# Nanobody contacts with flagellar protein FliS

The target is flagellar protein FliS from a Planctomycetaceae bacterium.

Target sequence: MKAHLKYQQNAIQSWMRIDMLLYIYDKTVQYTQTGIQLIESGRTQELPMARLQLQKAIVVITDGLDQDGGELPMNIRRLCLFILDLIRGESATDWKTALELLTELREGFQSIEQEARELECRGVIRGLDPVRG

Starting nanobody, numbered sequentially along the chain: QVQLVESGGGLVQAGGSLRLSCGASGTIFNVLGTGWYRQASGKQRELVASINLFGATKYADSVKGRFTISRDNAKNTVYLQMNSLKPEDTAVYYCKALILDDDTARHYWGQGTQVTVSS

In silico complex, binder last:
Amino acid sequence: MKAHLKYQQNAIQSWMRIDMLLYIYDKTVQYTQTGIQLIESGRTQELPMARLQLQKAIVVITDGLDQDGGELPMNIRRLCLFILDLIRGESATDWKTALELLTELREGFQSIEQEARELECRGVIRGLDPVRG
Amino acid sequence: QVQLVESGGGLVQAGGSLRLSCGASGTIFNVLGTGWYRQASGKQRELVASINLFGATKYADSVKGRFTISRDNAKNTVYLQMNSLKPEDTAVYYCKALILDDDTARHYWGQGTQVTVSS
Repeated sequence: MKAHLKYQQNAIQSWMRIDMLLYIYDKTVQYTQTGIQLIESGRTQELPMARLQLQKAIVVITDGLDQDGGELPMNIRRLCLFILDLIRGESATDWKTALELLTELREGFQSIEQEARELECRGVIRGLDPVRG
Repeated sequence: QVQLVESGGGLVQAGGSLRLSCGASGTIFNVLGTGWYRQASGKQRELVASINLFGATKYADSVKGRFTISRDNAKNTVYLQMNSLKPEDTAVYYCKALILDDDTARHYWGQGTQVTVSS
């Protein structure tokens, strides 16, 4: 594959991953908050649907990780597997731990999105909207 | 088993500086996030500064511009540079880290280091 074609493919994939991951992380936080509310209100019969939605979103995150991307993607994958274990039960404490972890991941990706948009505005990468200052 | 160890605390006069260090023993200090917290006598523990797994930092309003959190991955150490210290900064300072240990993620706390700022 010629170098400029590989570069264009990587830029497109990076844009789609960032935008899609931010949306998915927002959803994981929302689904986890829903699960906590169901547990604390005693509506645990409704928890399996919230768990399934959360599980599907976490799988999307892990499937989108670059397995050759070094320590950061590997650590995100390991964290996601731990979160999947936390949400298997009905422990409000475990679900709150999952919420804390997913919130940290979302905040981290938000900082990357801002940096990536600034790089796009400077012409370093393509496929992202410019950051409004 | 991971243990967090703080160092660098002590007595300093107002306007002075201290540098706190937090290192992990027994394992590689590979974290999703690290934070410094402090607890003054009779008060609740509060966040002072944090750095996430992507390197983004947060600071309490009371320390912005005076404190700097940083990480040295080669030494598995997180630092808190504290400049322009005030008597209200007097507290026990704790390191908190989210650490991956095989296939579990856990928060660990250090034992704390005393910082005393005299007027």

Every structure and binding effect described here is a computational prediction, not a measurement.

## The CDR loops and the helical face of FliS

Variant 1 changes the binder's leucine 53 to phenylalanine and alanine 105 to methionine, and it scores far below the starting design, which serves as the reference. Originally, Leu53 in CDR2 rests against target Leu72, and Ala105 in CDR3 against target Phe82. The variant cannot be placed reliably on FliS. Both new side chains are larger, so crowding is plausible, but neither edit can be singled out.

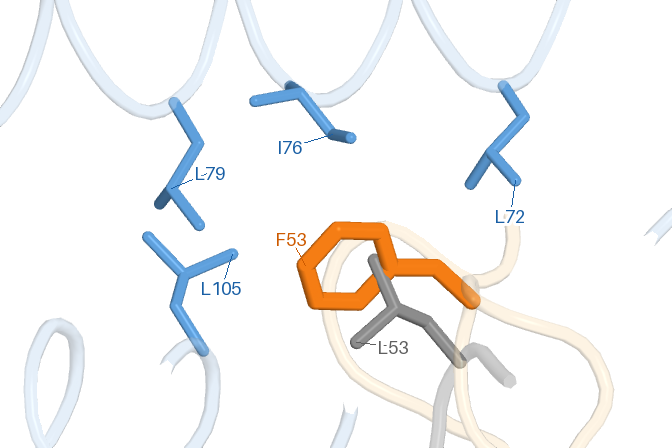
Leucine 53 to phenylalanine, with the old side chain in gray, the new one in orange, and target Leu72, Ile76, Leu79 and Leu105 in blue. Only one of the repeated predictions is pictured each time, with dashes for its possible hydrogen bonds; only those that persist from model to model count as bonds in the text.

Variant 2 combines phenylalanine 54 to proline with aspartate 103 to valine. The calculation strongly disfavors it. In the reference, Phe54 of CDR2 covers a hydrophobic patch formed by target Leu72, Ile76, Gly108, Phe109 and Ile112, while Asp103 of CDR3 only grazes target Phe82. No dependable complex emerges. Proline would cover less of the patch and constrain the loop, although the valine may also contribute.

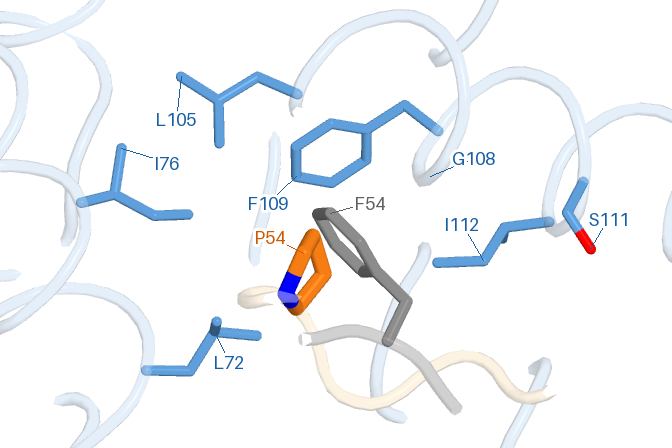
Phenylalanine 54 to proline, shown with target Leu72, Ile76, Gly108, Phe109 and Ile112.

Variant 3, leucine 32 to phenylalanine in CDR1, ranks lower than the reference. The leucine lies against target Asn75 and Leu79. With phenylalanine the binding position is uncertain, which suggests that a rigid ring suits this spot less well than a branched aliphatic chain.

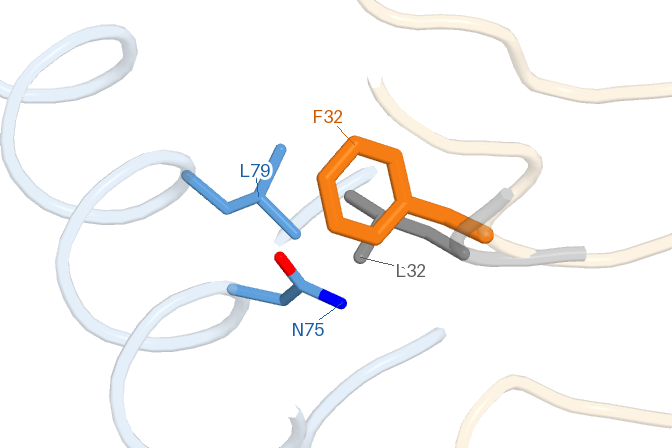
Leucine 32 to phenylalanine, beside target Asn75 and Leu79.

In variant 4, two CDR3 edits, lysine 96 to asparagine and threonine 104 to phenylalanine, give a much lower predicted affinity. In the reference, Lys96 forms a salt bridge with target Glu100 and Thr104 touches target Phe82. The variant has no trustworthy placement, so the lost charge and the added bulk remain equally possible causes.

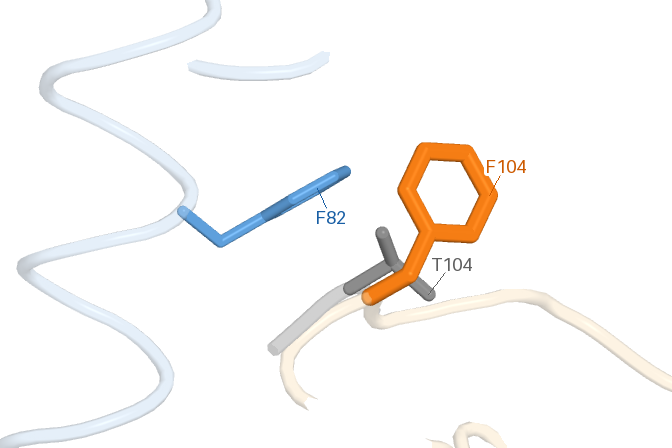
Threonine 104 to phenylalanine, next to target Phe82.

Variant 5 changes leucine 100 to phenylalanine in CDR3, an edit expected to hurt binding. The leucine leans on target Arg78, whose side chain has a nonpolar stem. Aromatic rings can pair well with arginine, but the modelled complex is too uncertain to show such an interaction.

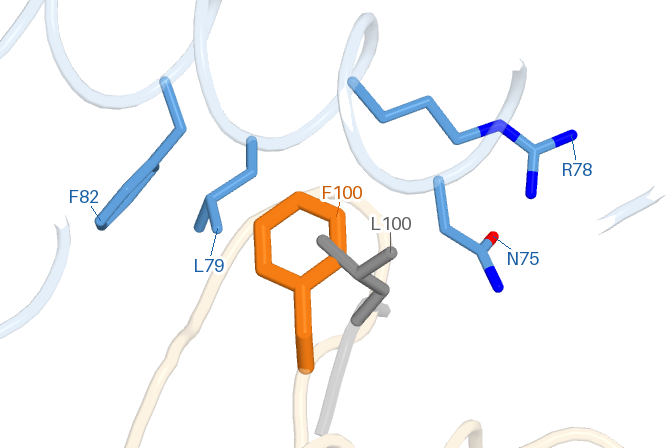
Leucine 100 to phenylalanine, with target Asn75, Arg78, Leu79 and Phe82.

With asparagine 30 to serine and leucine 98 to isoleucine, variant 6 ranks far lower. In the reference, Asn30 in CDR1 hydrogen-bonds to target Asn75, and Leu98 in CDR3 meets target Leu101. Serine has a shorter reach and isoleucine branches closer to the backbone, but the variant's placement is too doubtful to reveal which matters. The starting design remains the reference.

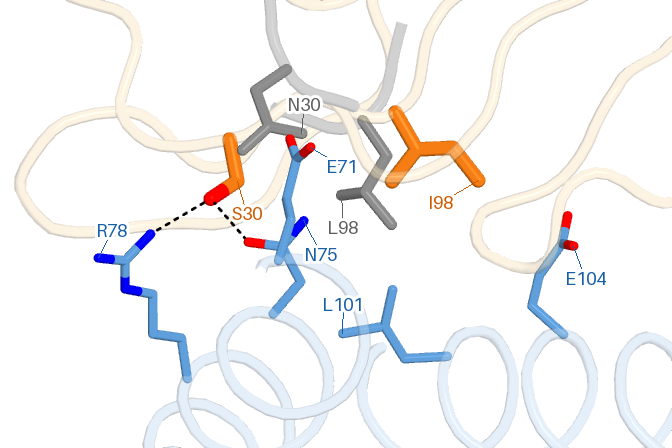
Asparagine 30 to serine and leucine 98 to isoleucine, with target Glu71, Asn75, Arg78, Leu101 and Glu104.

## CDR2 and the hydrophobic patch

Variant 7, phenylalanine 54 to leucine, scores about level with the reference and is not adopted. Leucine keeps the contacts with target Leu72, Gly108, Phe109 and Ile112 but no longer reaches Ile76. The patch appears to need a sizeable hydrophobic side chain, though not necessarily an aromatic one.

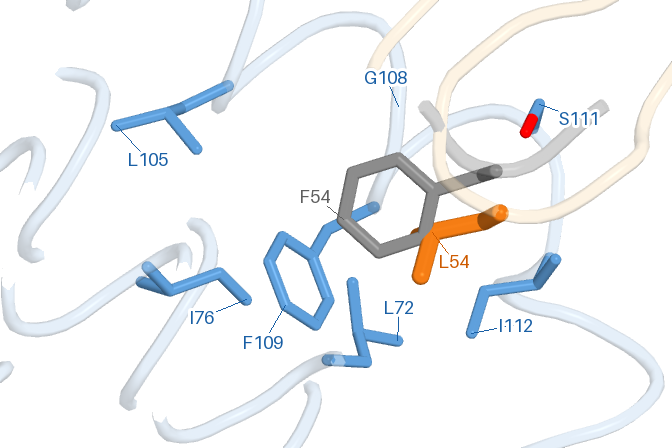
Phenylalanine 54 to leucine, with target Leu72, Ile76, Gly108, Phe109 and Ile112.

Variant 8 changes leucine 53 to isoleucine. Predicted affinity is higher, and this design becomes the reference. Where leucine touches target Leu72, isoleucine sits against target Ile76 and Leu105. Binder Asn52 also gains contact with target Gly108, and binder His107 forms a hydrogen bond to target Glu100. Since the two isomers have the same size, the benefit probably comes from shape, with the different branching letting the loop settle against the helices.

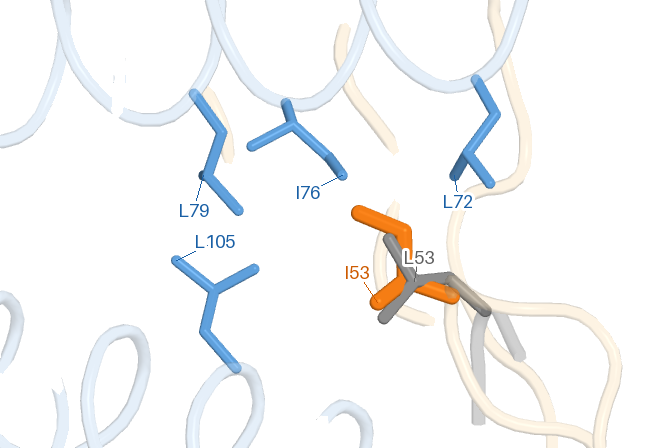
Leucine 53 to isoleucine, with target Leu72, Ile76, Leu79 and Leu105.

## CDR1 and the base of CDR3

Lysine 96 to tyrosine, the edit in variant 9, is disfavored by the calculation. In the current reference, Lys96 no longer holds a persistent contact with FliS, and tyrosine makes none either. Direct contacts therefore do not explain the result. A positive charge near the acidic target Glu100 may be useful even without a stable salt bridge.

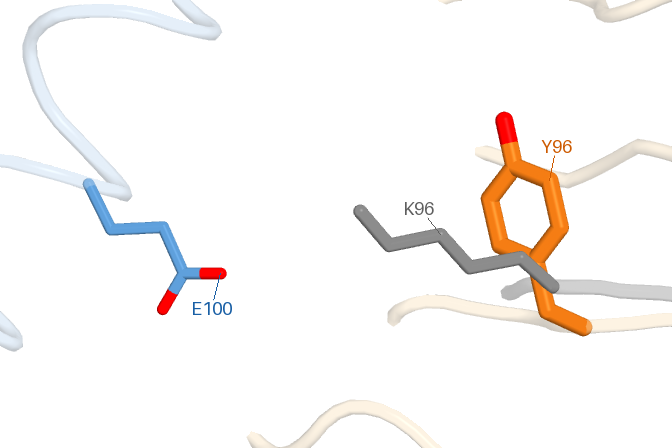
Lysine 96 to tyrosine, shown with target Glu100.

Variant 10 makes two CDR1 edits, isoleucine 28 to aspartate and glycine 33 to alanine. It scores above the reference and replaces it. Position 28 stays clear of the target before and after, while the new methyl group of Ala33 brushes target Glu104. Binder Asn30 trades its hydrogen bond to target Asn75 for bonds to Glu71 and Arg78. This shift suggests an effect on the loop's shape or position, but the share of each edit is unknown.

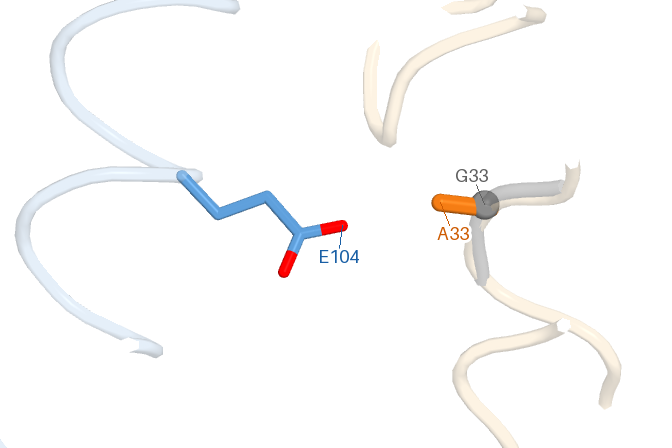
Glycine 33 to alanine, beside target Glu104.

Variant 11 pairs leucine 32 to phenylalanine with threonine 104 to leucine, and its predicted affinity is far lower. Each new side chain keeps its predecessor's partner, target Asn75 for position 32 and target Phe82 for position 104. However, binder Asn30 loses its hydrogen bond to target Glu71. The added bulk may displace CDR1 without supplying a new interaction.

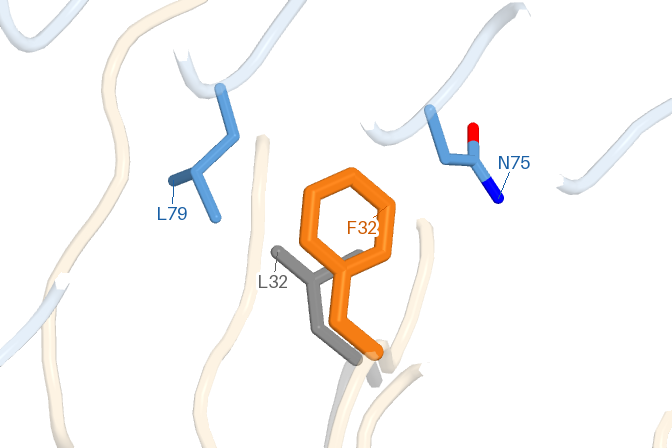
Leucine 32 to phenylalanine, with target Asn75 and Leu79.

Variant 12 applies leucine 32 to phenylalanine alone to the same reference, and it also scores far below it. The ring touches target Leu79 as well as Asn75, and binder His107 gains nonpolar contact with target Glu104. Yet the bond from binder Asn30 to target Glu71 again disappears, and binder Thr104 leaves target Phe82. Phenylalanine alone is thus enough for a large predicted loss, perhaps because it shifts the neighboring loops.

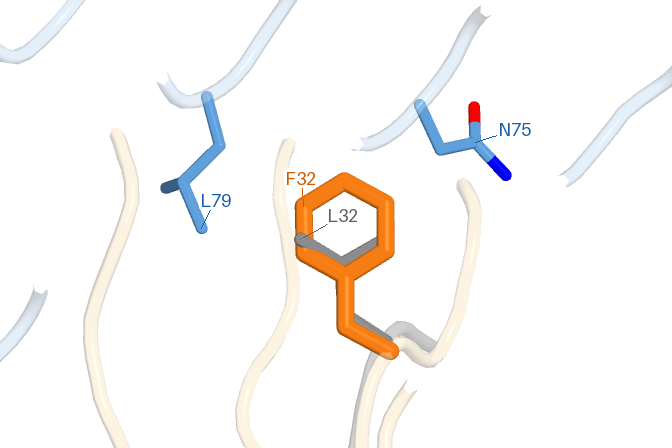
Leucine 32 to phenylalanine as a single edit, near target Asn75 and Leu79.

## The polar edge and CDR3

Variant 13 carries asparagine 30 to serine and histidine 107 to phenylalanine. Predicted affinity is essentially unchanged, and the reference stays. Serine gives up the hydrogen bonds to target Glu71 and Arg78, only skimming those residues and Asn75. In CDR3, His107 touches target Glu100 and hydrogen-bonds to target Glu104, whereas Phe107 lies against both and adds target Leu101, without the bond. Binder Lys96 regains its salt bridge to target Glu100. These gains and losses may roughly cancel.

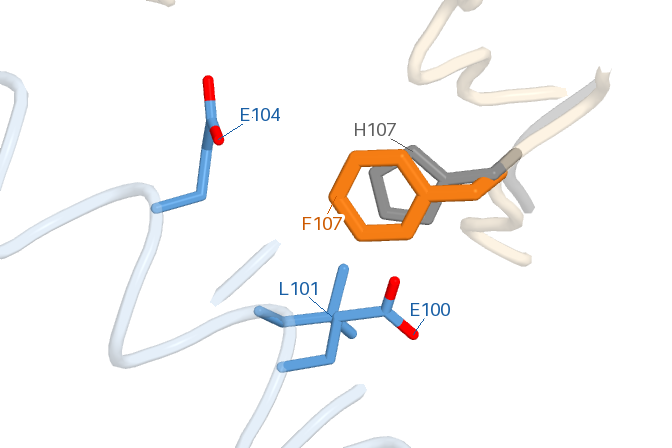
Histidine 107 to phenylalanine, with target Glu100, Leu101 and Glu104.

Variant 14 combines asparagine 30 to serine with threonine 104 to valine. It is favored by the calculation and becomes the reference. Ser30 again makes only light contact with target Glu71, Asn75 and Arg78, so the asparagine's hydrogen bonds appear dispensable. Valine keeps threonine's contact with target Phe82 while replacing a hydroxyl with a methyl group, which should suit an aromatic neighbor without adding much bulk. That is a plausible source of the gain, but neither edit is tested alone.

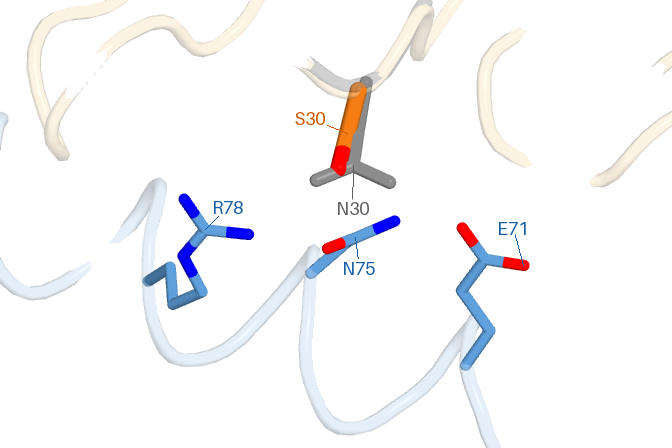
Asparagine 30 to serine, with target Glu71, Asn75 and Arg78.

In variant 15, aspartate 103 to serine and alanine 105 to valine are together expected to hurt. Asp103 now forms a salt bridge with target Arg78 in the reference, and serine exchanges it for a glancing contact with target Phe82. Val105 extends alanine's contact with Phe82 to target Leu79 and Leu101, while binder Leu32 loses its contact with Leu79. The broader hydrophobic contact may fail to repay the lost charge pair, or it may itself crowd CDR1.

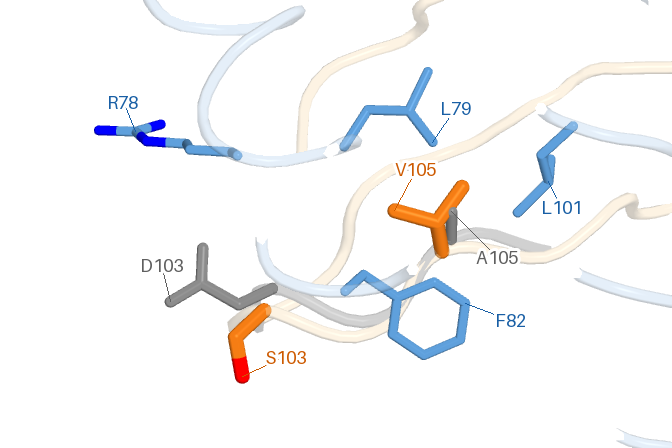
Alanine 105 to valine and aspartate 103 to serine, with target Arg78, Leu79, Phe82 and Leu101.

Variant 16, with serine 30 to glutamate and aspartate 103 to phenylalanine, ranks much lower than the reference. In place of serine's light contacts, Glu30 brings a negative charge close to target Glu71. Phe103 forfeits the salt bridge to target Arg78 and hardly reaches target Phe82. Both edits look electrostatically costly, although their effects cannot be separated.

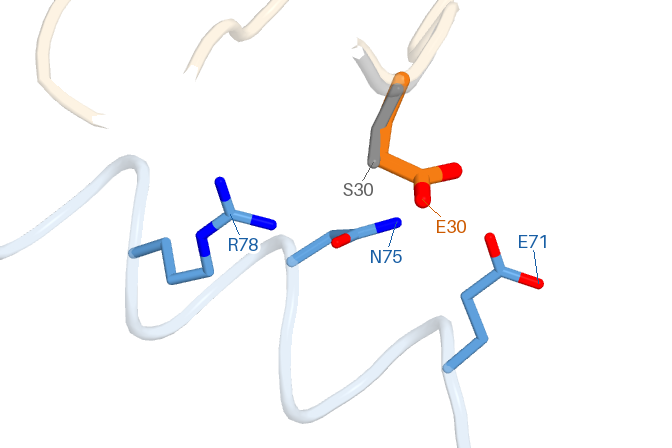
Serine 30 to glutamate, with target Glu71, Asn75 and Arg78.

Variant 17 changes phenylalanine 54 to serine and aspartate 103 to glutamine, and the calculation strongly disfavors the pair. Ser54 hydrogen-bonds to the backbone of target Gly108 and still touches Ile112, but abandons target Ile76, Leu105 and Phe109. Neutral Gln103 loses the salt bridge to target Arg78 and only grazes Phe82. Binder Asp102 gains a backbone hydrogen bond to Arg78, while binder Leu32 leaves target Leu79. The new hydrogen bonds apparently cannot make up for the lost hydrophobic coverage and charge pairing.

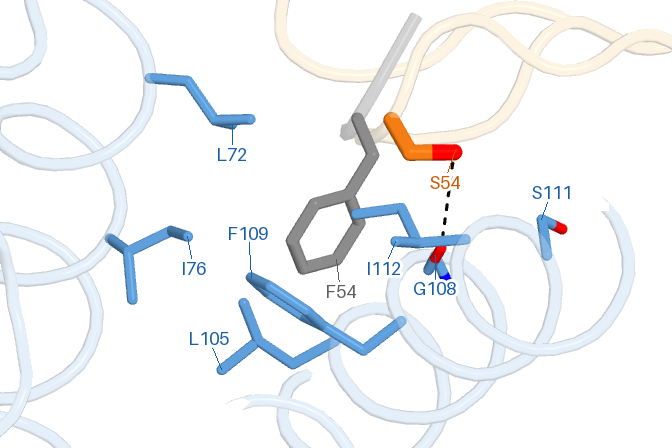
Phenylalanine 54 to serine, with target Ile76, Leu105, Gly108, Phe109 and Ile112.

## The interface as a whole

Variant 14 is the best design overall. It scores far above the starting design, and its interface is predicted with confidence. It carries isoleucine 28 to aspartate, asparagine 30 to serine, glycine 33 to alanine, leucine 53 to isoleucine and threonine 104 to valine.

Final sequence: QVQLVESGGGLVQAGGSLRLSCGASGTDFSVLATGWYRQASGKQRELVASINIFGATKYADSVKGRFTISRDNAKNTVYLQMNSLKPEDTAVYYCKALILDDDVARHYWGQGTQVTVSS

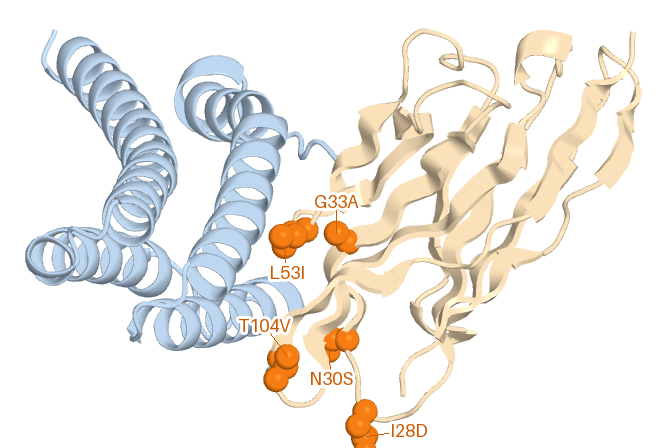
The whole final complex, with the target in pale blue, the binder in pale orange and the side chains that differ from the start as orange spheres.

The predictions favor a binder that covers the helical face of FliS with closely fitted hydrophobic side chains. In CDR2, position 54 suits a large nonpolar residue over target Ile76, Leu105, Gly108, Phe109 and Ile112, and leucine does about as well as phenylalanine where tested. Isoleucine is preferred to leucine at position 53, which finally lies against target Glu104 and Leu105. Binder leucines 32, 98 and 100 cover target Asn75, Arg78, Leu79 and Leu101, while the compact Val104 and Ala105 meet target Phe82.

Around this core, the favored design pairs binder Asp103 with target Arg78, and hydrogen-bonds binder Asn52 to target Ser111 and binder His107 to target Glu104. It keeps lysine at position 96 and has small residues at positions 30 and 33.

The calculations argue most directly against phenylalanine at positions 32 and 100 and tyrosine at position 96. Evidence from paired edits is less certain, but it also weighs against proline or serine at 54, bulkier residues at 53, 104 or 105, a negative charge at 30 near target Glu71, and removal of the charge at 103. On this surface, matching shape and charge is predicted to help more than adding bulk.